The target was a GGDEF domain-containing protein from Lactobacillus kalixensis.

Target sequence: MFSWSYVLVFFLGTTFTILAEFQRMHSERDKDERMAKLHYESIRDDLTGLLNFRAFDKEINSLSHDVQDNDTFIGVLDIDHFKKINDTYGHLNGNIILSDFSKRLRADIHYNFDPHCAVYRFGGDEFSFVISTSKPQNMIDLLQKFENYYKTHPVTISNGTKVTFSFSCGITRHLVGETYNKALERADKLVYQAKKNGRGQIVVDDYLKEKTNNNNIDH

Starting minibinder: MKKFFAELMLGEMAEDIAYVPGMSDEEKQKAFKNLEKMAEKNLGMSKEEIKALFKKLKKEGKLPKNLKV

The two are predicted to dock like this:
């Protein structure tokens, strides 16, 4: 026959063990969720929600090696005359333009190249992307359409004024064995050339000139 | 952990469709339908979870108000 003392001790011990295990499972789930949120926030630009420079250093190797036979391309974009936009319309409206530009840039690239792409803001009016593709002509065509989009689709700022603008873009292939910072530097030099050529255009490296119909096309 | 990332990925993809330059309302609606199918198949989300997220994003002004979800 059972001792009622043993029955009571057994139920209390079993209940405590079940409750402790349940609490442990919840605590670990909450920790994992909090760590994931902190990581997400640490790699994102606060204004735009685009990836930041930390994300570039961390994520670039996994992205660029996901698909065999793809080349990896690195682009840099600067909004033309952004200081003048801020001087004319104020910093708050400059941020509206940055937010609209970043959302549409990300959307355009992600919709056409996900999951083999990433879009970044490193600061100011400078944006970057990485695209892994076997079809570089499609990438160039996309960015040319995006350049033309803002010429006919102005951004509406806080007082209802419609602002048009352009950007200068440089695109290069990442070379096997080079650092991604070196490819970024090369893309920056191509942006500088785009600015010297009159802005509002895409300048590409010699590889892309040969592989595509884009030979510093005027806009 | 997987749910958190699945909802983040789906939310970003949905916002991207809303902002694709030059996409018509009909093209957006088709793209959202395709996104729902992908999320169910590849992200392991139920139809109810997907609809709840899209309704939340519509309330936040991040998706078109005329979008049927």
């Amino acid at each position: 026959m059972f001792s009622w003392s043993y029955v009571l001790v057994f139920f209390l011990g079993t209940t405590f063990t079940i409750l402790a295990e349940f609490q442990r499972m919840h605590s670990e789930r909450d920790k994992d969720e909090r760590m994931a949120k902190l990581h997400y926030e640490s790699i994102r630009d606060d204004l735009t929600g685009l990836l930041n420079f930390r994300a570039f250093d961390k994520e670039i190797n996994s992205l660029s090696h996901d698909v065999q036979d793809n080349d990896t391309f690195i682009g840099v974009l600067d909004i033309d005359h952004f200081k003048k936009i801020n001087d004319t319309y104020g910093h708050l409206n400059g941020n509206i333009i940055l937010s609209d530009f970043s959302k549409r840039l990300r959307a355009d690239i992600h919709y056409n190249f996900d999951p083999h792409c990433a879009v970044y803001r490193f600061g100011g009016d400078e944006f970057s992307f990485v695209i892994s593709t076997s079809k570089p002509q499609n990438m160039i065509d996309l960015l040319q359409k995006f350049e033309n989009y803002y010429k006919t689709h102005p951004v509406t700022i806080s007082n209802g004024t419609k602002v048009t603008f352009s950007f200068s873009c440089g695109i290069t292939r990442h070379l096997v064995g080079e650092t991604y910072n070196k490819a970024l530097e090369r893309a920056d030099k191509l942006v500088y050339q785009a600015k010297k050529n009159g802005r509002g255009q895409i300048v590409v490296d010699d590889y892309l000139k040969e592989k595509t119909n884009n030979n510093n096309i005027d806009h | 952990m997987k749910k958190f990332f699945a909802e983040l990925m789906l939310g970003e993809m949905a916002e991207d469709i809303a902002y694709v330059p030059g996409m018509s309302d009909e093209e957006k609606q088709k793209a959202f339908k395709n996104l729902e199918k992908m999320a169910e198949k590849n992200l392991g989300m139920s139809k109810e979870e997907i609809k709840a997220l899209f309704k939340k994003l519509k309330k936040e002004g991040k998706l078109p108000k005329n979008l049927k979800v």

None of these binders was made or tested; all structures and binding effects were computed.

## Candidate 1: positions 16, 19 and 20

Three binder swaps came together: aspartate 16 to glycine, tyrosine 19 to tryptophan and valine 20 to leucine. On the target, Asp16 had salt-bridged Arg106 and hydrogen-bonded His110, Tyr19 had lain against Lys103 and Arg104, and Val20 against Ala107 and Tyr111.

Under this variant, the predicted interaction was strongly disfavoured. No reliable pose emerged to explain why, though glycine removed a carboxylate and may have destabilized the first helix.

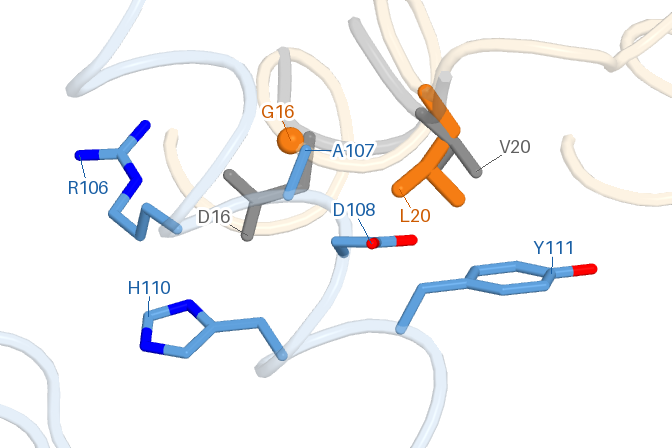
Valine 20 to leucine and aspartate 16 to glycine on the earlier pose (old side chains gray, new orange), with target Arg106, Ala107, His110 and Tyr111 in blue. Each close-up shows one of several predicted models, with close polar atoms joined by dashes; only those that persist from model to model count as bonds in the text.

## Candidate 2: position 21

The swap was proline 21 to threonine, in a binder loop resting on target Arg104, Asp108, Phe146 and Tyr149.

The computed verdict for binding was improvement, making this the running best. The pose shifted, and Thr21 left Phe146 but hydrogen-bonded Asp108 through both backbone and side chain. Proline lacks an amide hydrogen and a hydroxyl, so supplying donors to that carboxylate probably helped.

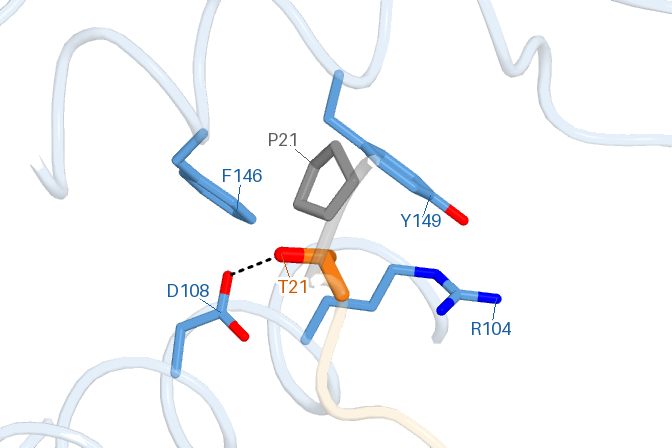
Proline 21 to threonine, with target Arg104, Asp108, Phe146 and Tyr149.

## Candidate 3: positions 12 and 19

This candidate combined glutamate 12 to tyrosine with tyrosine 19 to aspartate. Glu12 had hydrogen-bonded target Tyr40 and salt-bridged Arg44; Tyr19 had touched target Lys103 and Arg104.

Were both made, binding would be expected to suffer severely. The binder could not be placed with confidence, and neither swap could be blamed alone.

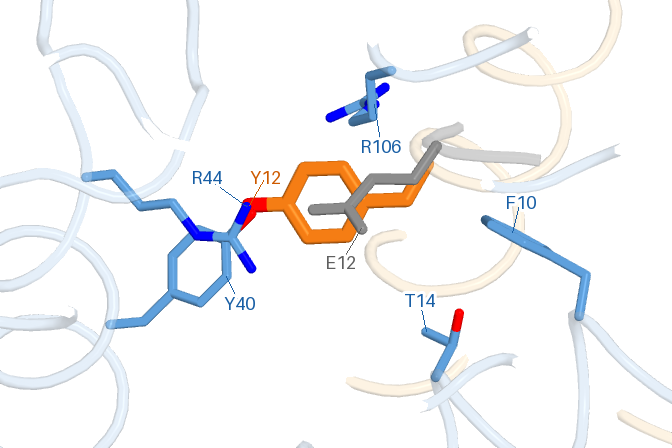
Glutamate 12 to tyrosine on the earlier pose, with target Tyr40, Arg44 and Arg106.

## Candidate 4: position 20

Valine 20 to alanine trimmed a loop residue touching target Ala107, Asp108 and Tyr111.

The modelled hold stayed about as it was, and the swap was not kept. Ala20 only grazed Ala107 and Asp108, suggesting that valine's extra bulk had contributed little.

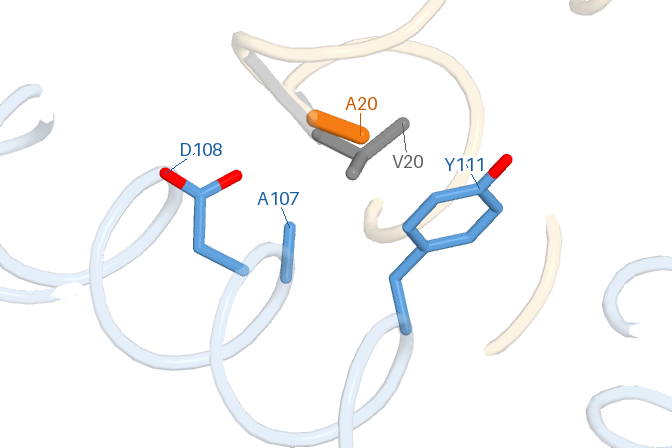
Valine 20 to alanine, with target Ala107, Asp108 and Tyr111.

## Candidate 5: position 16

Aspartate 16 to phenylalanine replaced the helical residue engaging target Arg106, Ala107 and His110.

Under this swap, the predicted interaction was disfavoured. In a shifted pose, Phe16 met target Val7, Ala107 and Tyr111. These nonpolar contacts apparently could not repay the lost salt bridge and hydrogen bond.

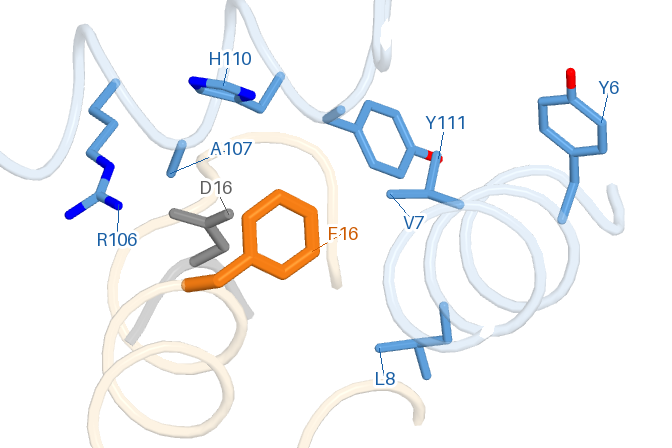
Aspartate 16 to phenylalanine, with target Val7, Arg106, His110 and Tyr111.

## Candidate 6: position 1

Methionine 1 to phenylalanine altered the binder's first residue, which had only brushed target Glu33.

The computed verdict for binding was essentially no change, so methionine stayed. Phe1 leaned on target Asp32, an acidic neighbour that probably offered the ring little.

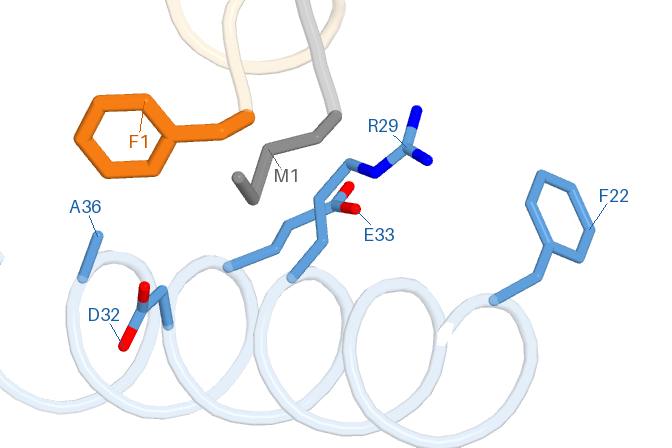
Methionine 1 to phenylalanine, with target Asp32 and Glu33.

## Candidate 7: position 15

Glutamate 15 to aspartate shortened a first-helix side chain salt-bridged to target Lys103 and Arg106.

If this were made, binding was predicted to be compromised. Asp15 still touched Lys103 but bridged only Arg106. It may have held its charge in a less suitable place, and aspartate also suits helices less well.

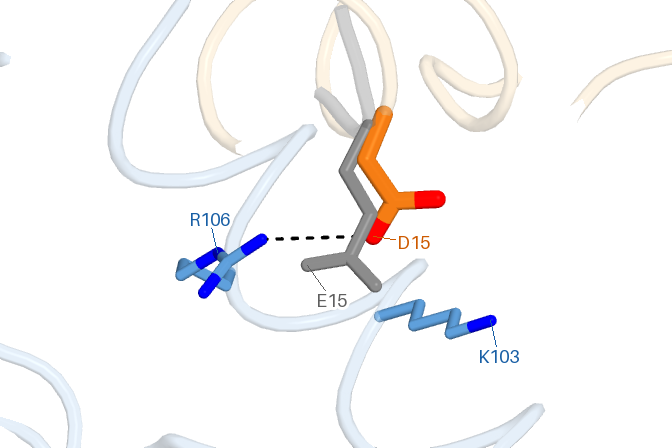
Glutamate 15 to aspartate, with target Lys103 and Arg106.

## Candidate 8: positions 2 and 15

Lysine 2 to serine accompanied glutamate 15 to glutamine. Lys2 had no lasting partner, whereas Glu15 had paired with target Lys103 and Arg106.

Together they left the modelled hold tighter, and both entered the running best. Ser2 hydrogen-bonded target Glu33, Gln15 only skimmed Lys103 and Arg106, and binder Glu12 gained a backbone hydrogen bond with Arg106. Neither swap was isolated, but salt bridges at position 15 appeared dispensable, so their loss alone was unlikely to explain the aspartate result.

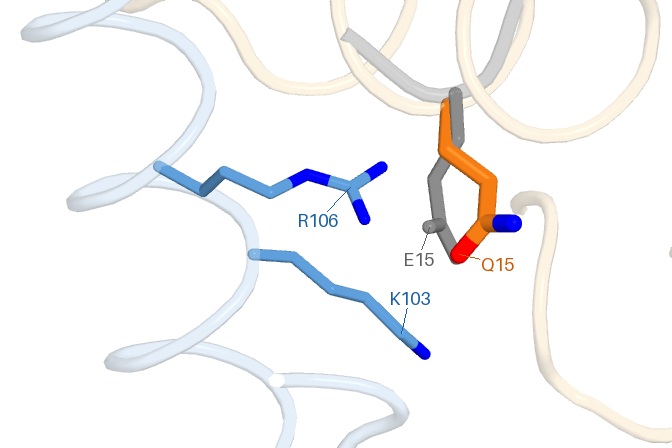
Glutamate 15 to glutamine, with target Lys103 and Arg106.

## Candidate 9: positions 8, 12 and 19

The swaps were leucine 8 to proline, glutamate 12 to alanine and tyrosine 19 to histidine. On the target, Leu8 had touched Tyr40; Glu12 had engaged Tyr40, Arg44 and Arg106; and Tyr19 had met Lys103 and Arg104.

The predicted interaction was heavily disfavoured. In a different pose, His19 preserved tyrosine's contacts, but Pro8 disengaged and Ala12 scarcely reached Arg106. A helix distorted by proline and the missing carboxylate were both plausible causes.

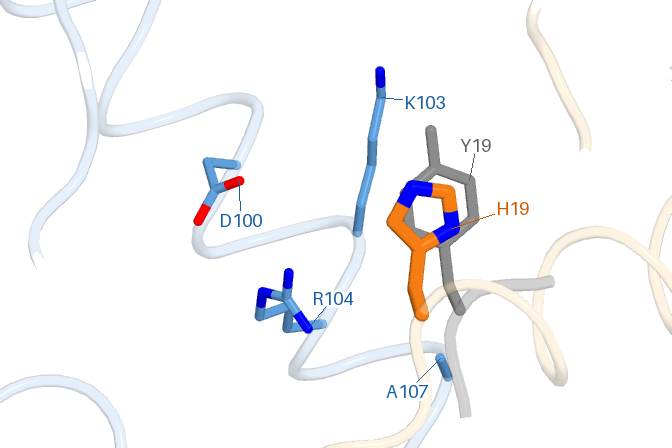
Tyrosine 19 to histidine, with target Lys103 and Arg104.

## Candidate 10: position 19

Tyrosine 19 to tryptophan enlarged the ring lying against target Lys103 and Arg104.

The computed verdict was little change in binding, and tyrosine stayed. Despite a shifted pose, Trp19 retained these neighbours and the backbone hydrogen bond with Arg104. Either ring could probably cover their long side chains, which pointed away from this swap as the cause in candidate 1.

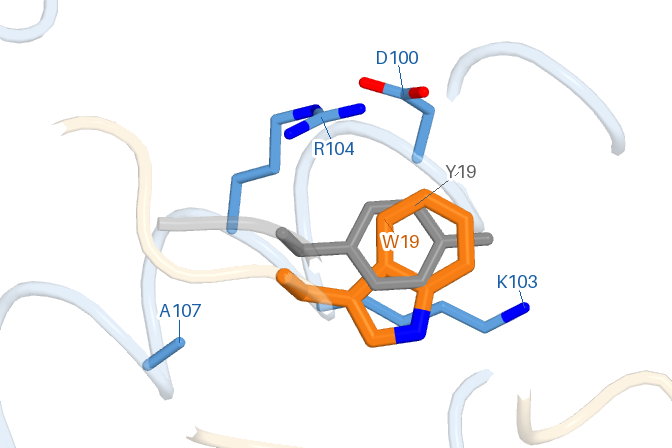
Tyrosine 19 to tryptophan, with target Lys103 and Arg104.

## Candidate 11: positions 19 and 62

Tyrosine 19 to aspartate came with lysine 62 to aspartate. Tyr19 had covered target Lys103 and Arg104, while Lys62, in a binder loop, had just reached Lys103.

With both made, binding would be expected to weaken greatly. No dependable pose was found. Acids near basic target residues might seem attractive, but losing the ring, as in candidate 3, may have outweighed any attraction.

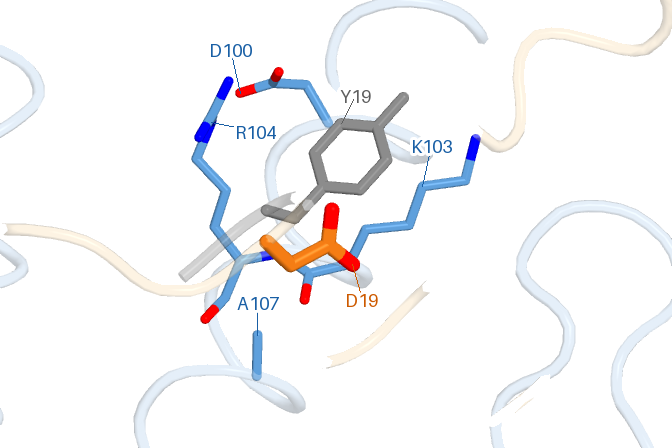
Tyrosine 19 to aspartate on the earlier pose, with target Lys103 and Arg104.

## Candidate 12: positions 4, 12 and 38

This candidate carried phenylalanine 4 to valine, glutamate 12 to leucine and methionine 38 to lysine. Phe4 had touched target Lys37, and Glu12 target Tyr40, Arg44 and Arg106; Met38 had no consistent partner.

The modelled hold became much looser. The pose shifted, Val4 and Lys38 made no lasting contact, and Leu12 only brushed Tyr40 and Arg106. Losing glutamate's polar bonds was again a plausible, but unisolated, cause.

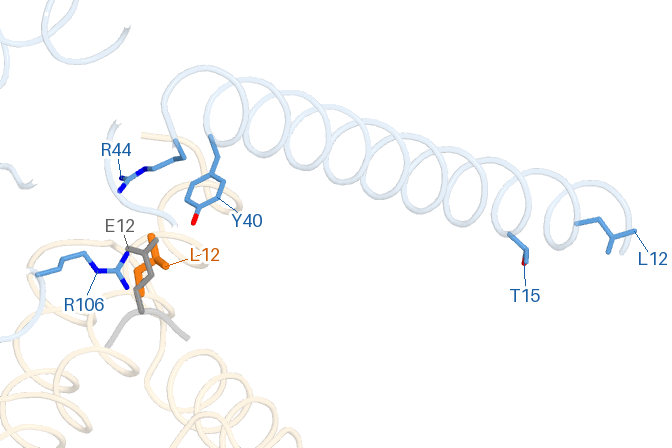
Glutamate 12 to leucine, with target Tyr40, Arg44 and Arg106.

## Candidate 13: positions 5, 16 and 20

The swaps were phenylalanine 5 to histidine, aspartate 16 to phenylalanine and valine 20 to tyrosine. On the target, Phe5 had grazed Ala36; Asp16 had engaged Arg106, Ala107 and His110; and Val20 had touched Ala107 and Tyr111.

Under this variant, the predicted interaction was sharply disfavoured. As the pose shifted, His5 reached target Phe22, Phe16 target Phe10, and Tyr20 target Asp108. Losing aspartate's polar bonds probably hurt, as in candidate 5, and the other swaps may have deepened the loss.

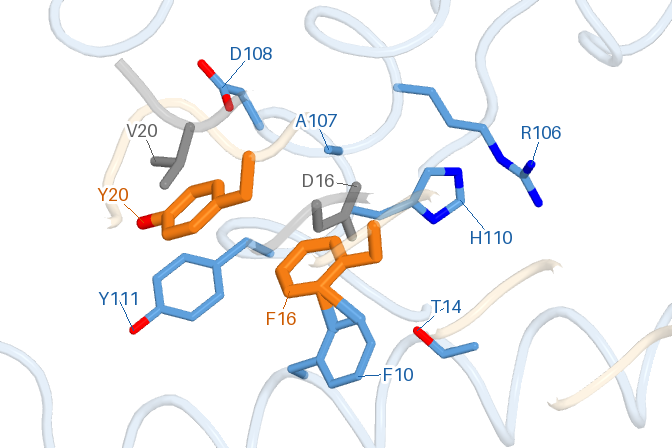
Aspartate 16 to phenylalanine and valine 20 to tyrosine, with target Phe10, Arg106, His110 and Tyr111.

## Candidate 14: positions 8 and 42

Leucine 8 to tyrosine was paired with asparagine 42 to isoleucine. Leu8 had rested on target Tyr40; Asn42, in the second helix, had no stable target partner.

The computed verdict for binding was major impairment. In a shifted pose, Tyr8 kept Tyr40 and hydrogen-bonded target Arg44, while Ile42 remained unengaged. These contacts did not explain the loss.

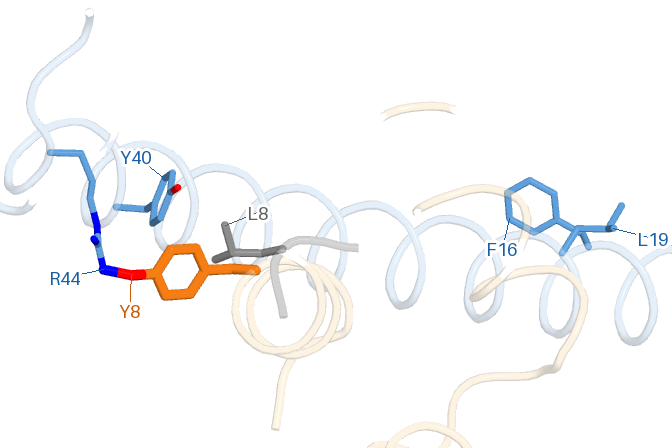
Leucine 8 to tyrosine, with target Tyr40 and Arg44.

## Candidate 15: positions 20, 34 and 40

Valine 20 to leucine joined asparagine 34 to glutamate and glutamate 40 to methionine. Val20 had touched target Ala107 and Tyr111; the other two, in the second helix, had no regular target contact.

If all three were made, binding was predicted to improve, and this became the running best. Leu20 added target Phe10 and Asp108, Glu34 met target Trp4 and Val7, and Met40 stayed unengaged. Binder Met9 reached target Ile18, and binder Glu12 moved its salt bridge from target Arg44 to Arg106. Better coverage of the target's hydrophobic N-terminal stretch probably helped, though no single swap could be credited.

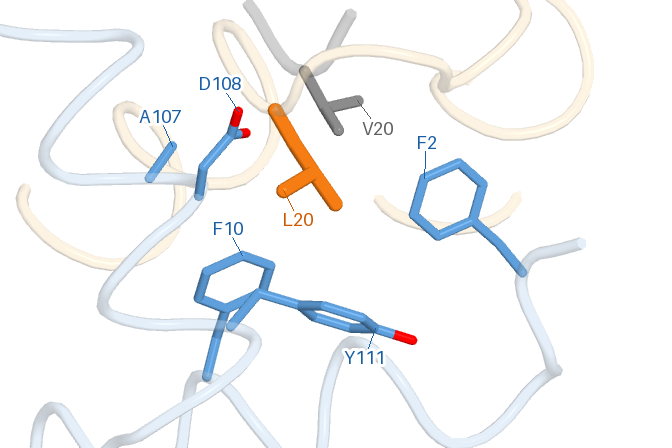
Valine 20 to leucine, with target Phe10, Ala107, Asp108 and Tyr111.

## Candidate 16: position 5

Phenylalanine 5 to glutamate replaced a ring that now sat against target Ile18 and Phe22.

This left the modelled hold looser than in the running best. Glu5 touched target Ala36 instead, probably because a carboxylate suited that nonpolar patch poorly.

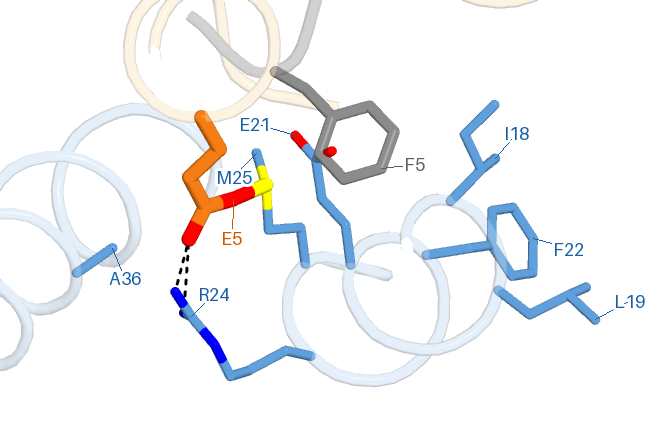
Phenylalanine 5 to glutamate, with target Ile18, Phe22 and Ala36.

## Candidate 17: positions 5 and 24

Phenylalanine 5 to glutamate returned with serine 24 to threonine. Phe5 had covered target Ile18 and Phe22; Ser24, in a binder loop, had no persistent partner.

The predicted interaction was again disfavoured. Glu5 settled by target Ala36 and Thr24 found no contact, so apparently nothing offset the lost ring.

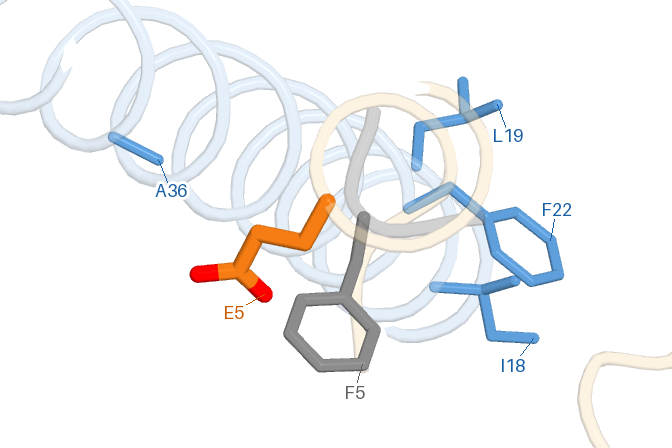
Phenylalanine 5 to glutamate, with target Ile18, Leu19, Phe22 and Ala36.

## Candidate 18: position 53

Leucine 53 to valine changed a third-helix residue without sustained target contact.

The computed verdict for binding was impairment. Val53 was likewise unengaged, yet binder Met23 lost target Tyr6, and binder Glu34 lost target Val7. The smaller, beta-branched side chain may have disturbed the binder's own fold.

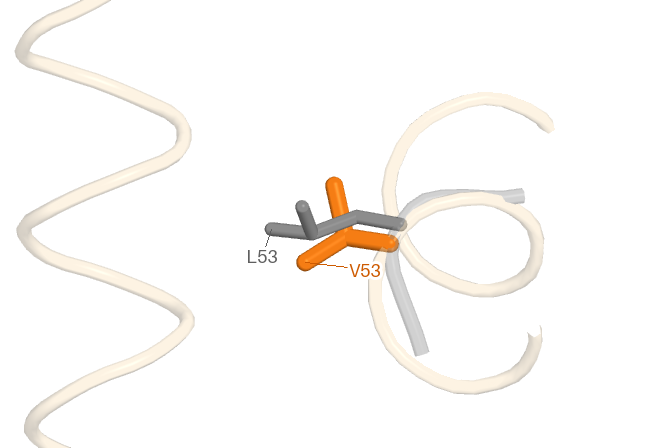
Leucine 53 to valine, with no target residue near enough to draw.

## The resulting design

Candidate 15 was the overall best, predicted to bind far better than the start. It carried lysine 2 to serine, glutamate 15 to glutamine, valine 20 to leucine, proline 21 to threonine, asparagine 34 to glutamate and glutamate 40 to methionine.

Final sequence: MSKFFAELMLGEMAQDIAYLTGMSDEEKQKAFKELEKMAMKNLGMSKEEIKALFKKLKKEGKLPKNLKV

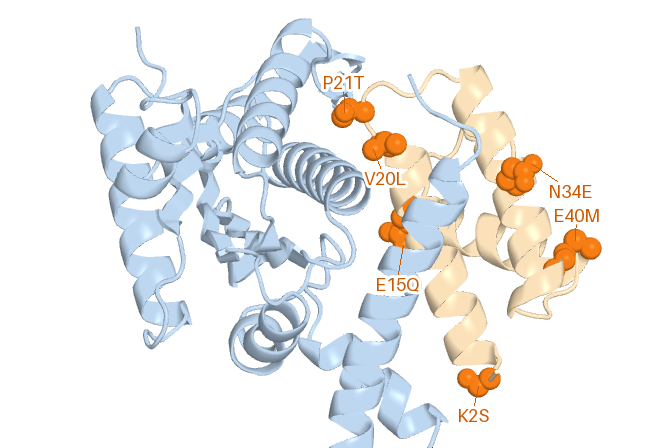
The final complex, target pale blue and binder pale orange, with side chains changed from the start as orange spheres.

The predictions favoured acidic residues at binder positions 12 and 16, facing target Arg106, Tyr40 and His110, although only position 16 was tested alone. They also favoured an aromatic ring at 19, against target Lys103 and Arg104, and hydrogen-bond donors at 21 for target Asp108. Nonpolar binder residues at 5, 8, 9, 13, 17 and 20 covered the target's Phe10, Phe11, Ile18 and Phe22, and position 15 needed no charge.

The predictions argued against an acid at 5, phenylalanine at 16, aspartate at 15 and valine at 53, away from the interface. Less certainly, because those swaps came in groups, they also argued against aspartate at 19 and proline or glycine within the first helix.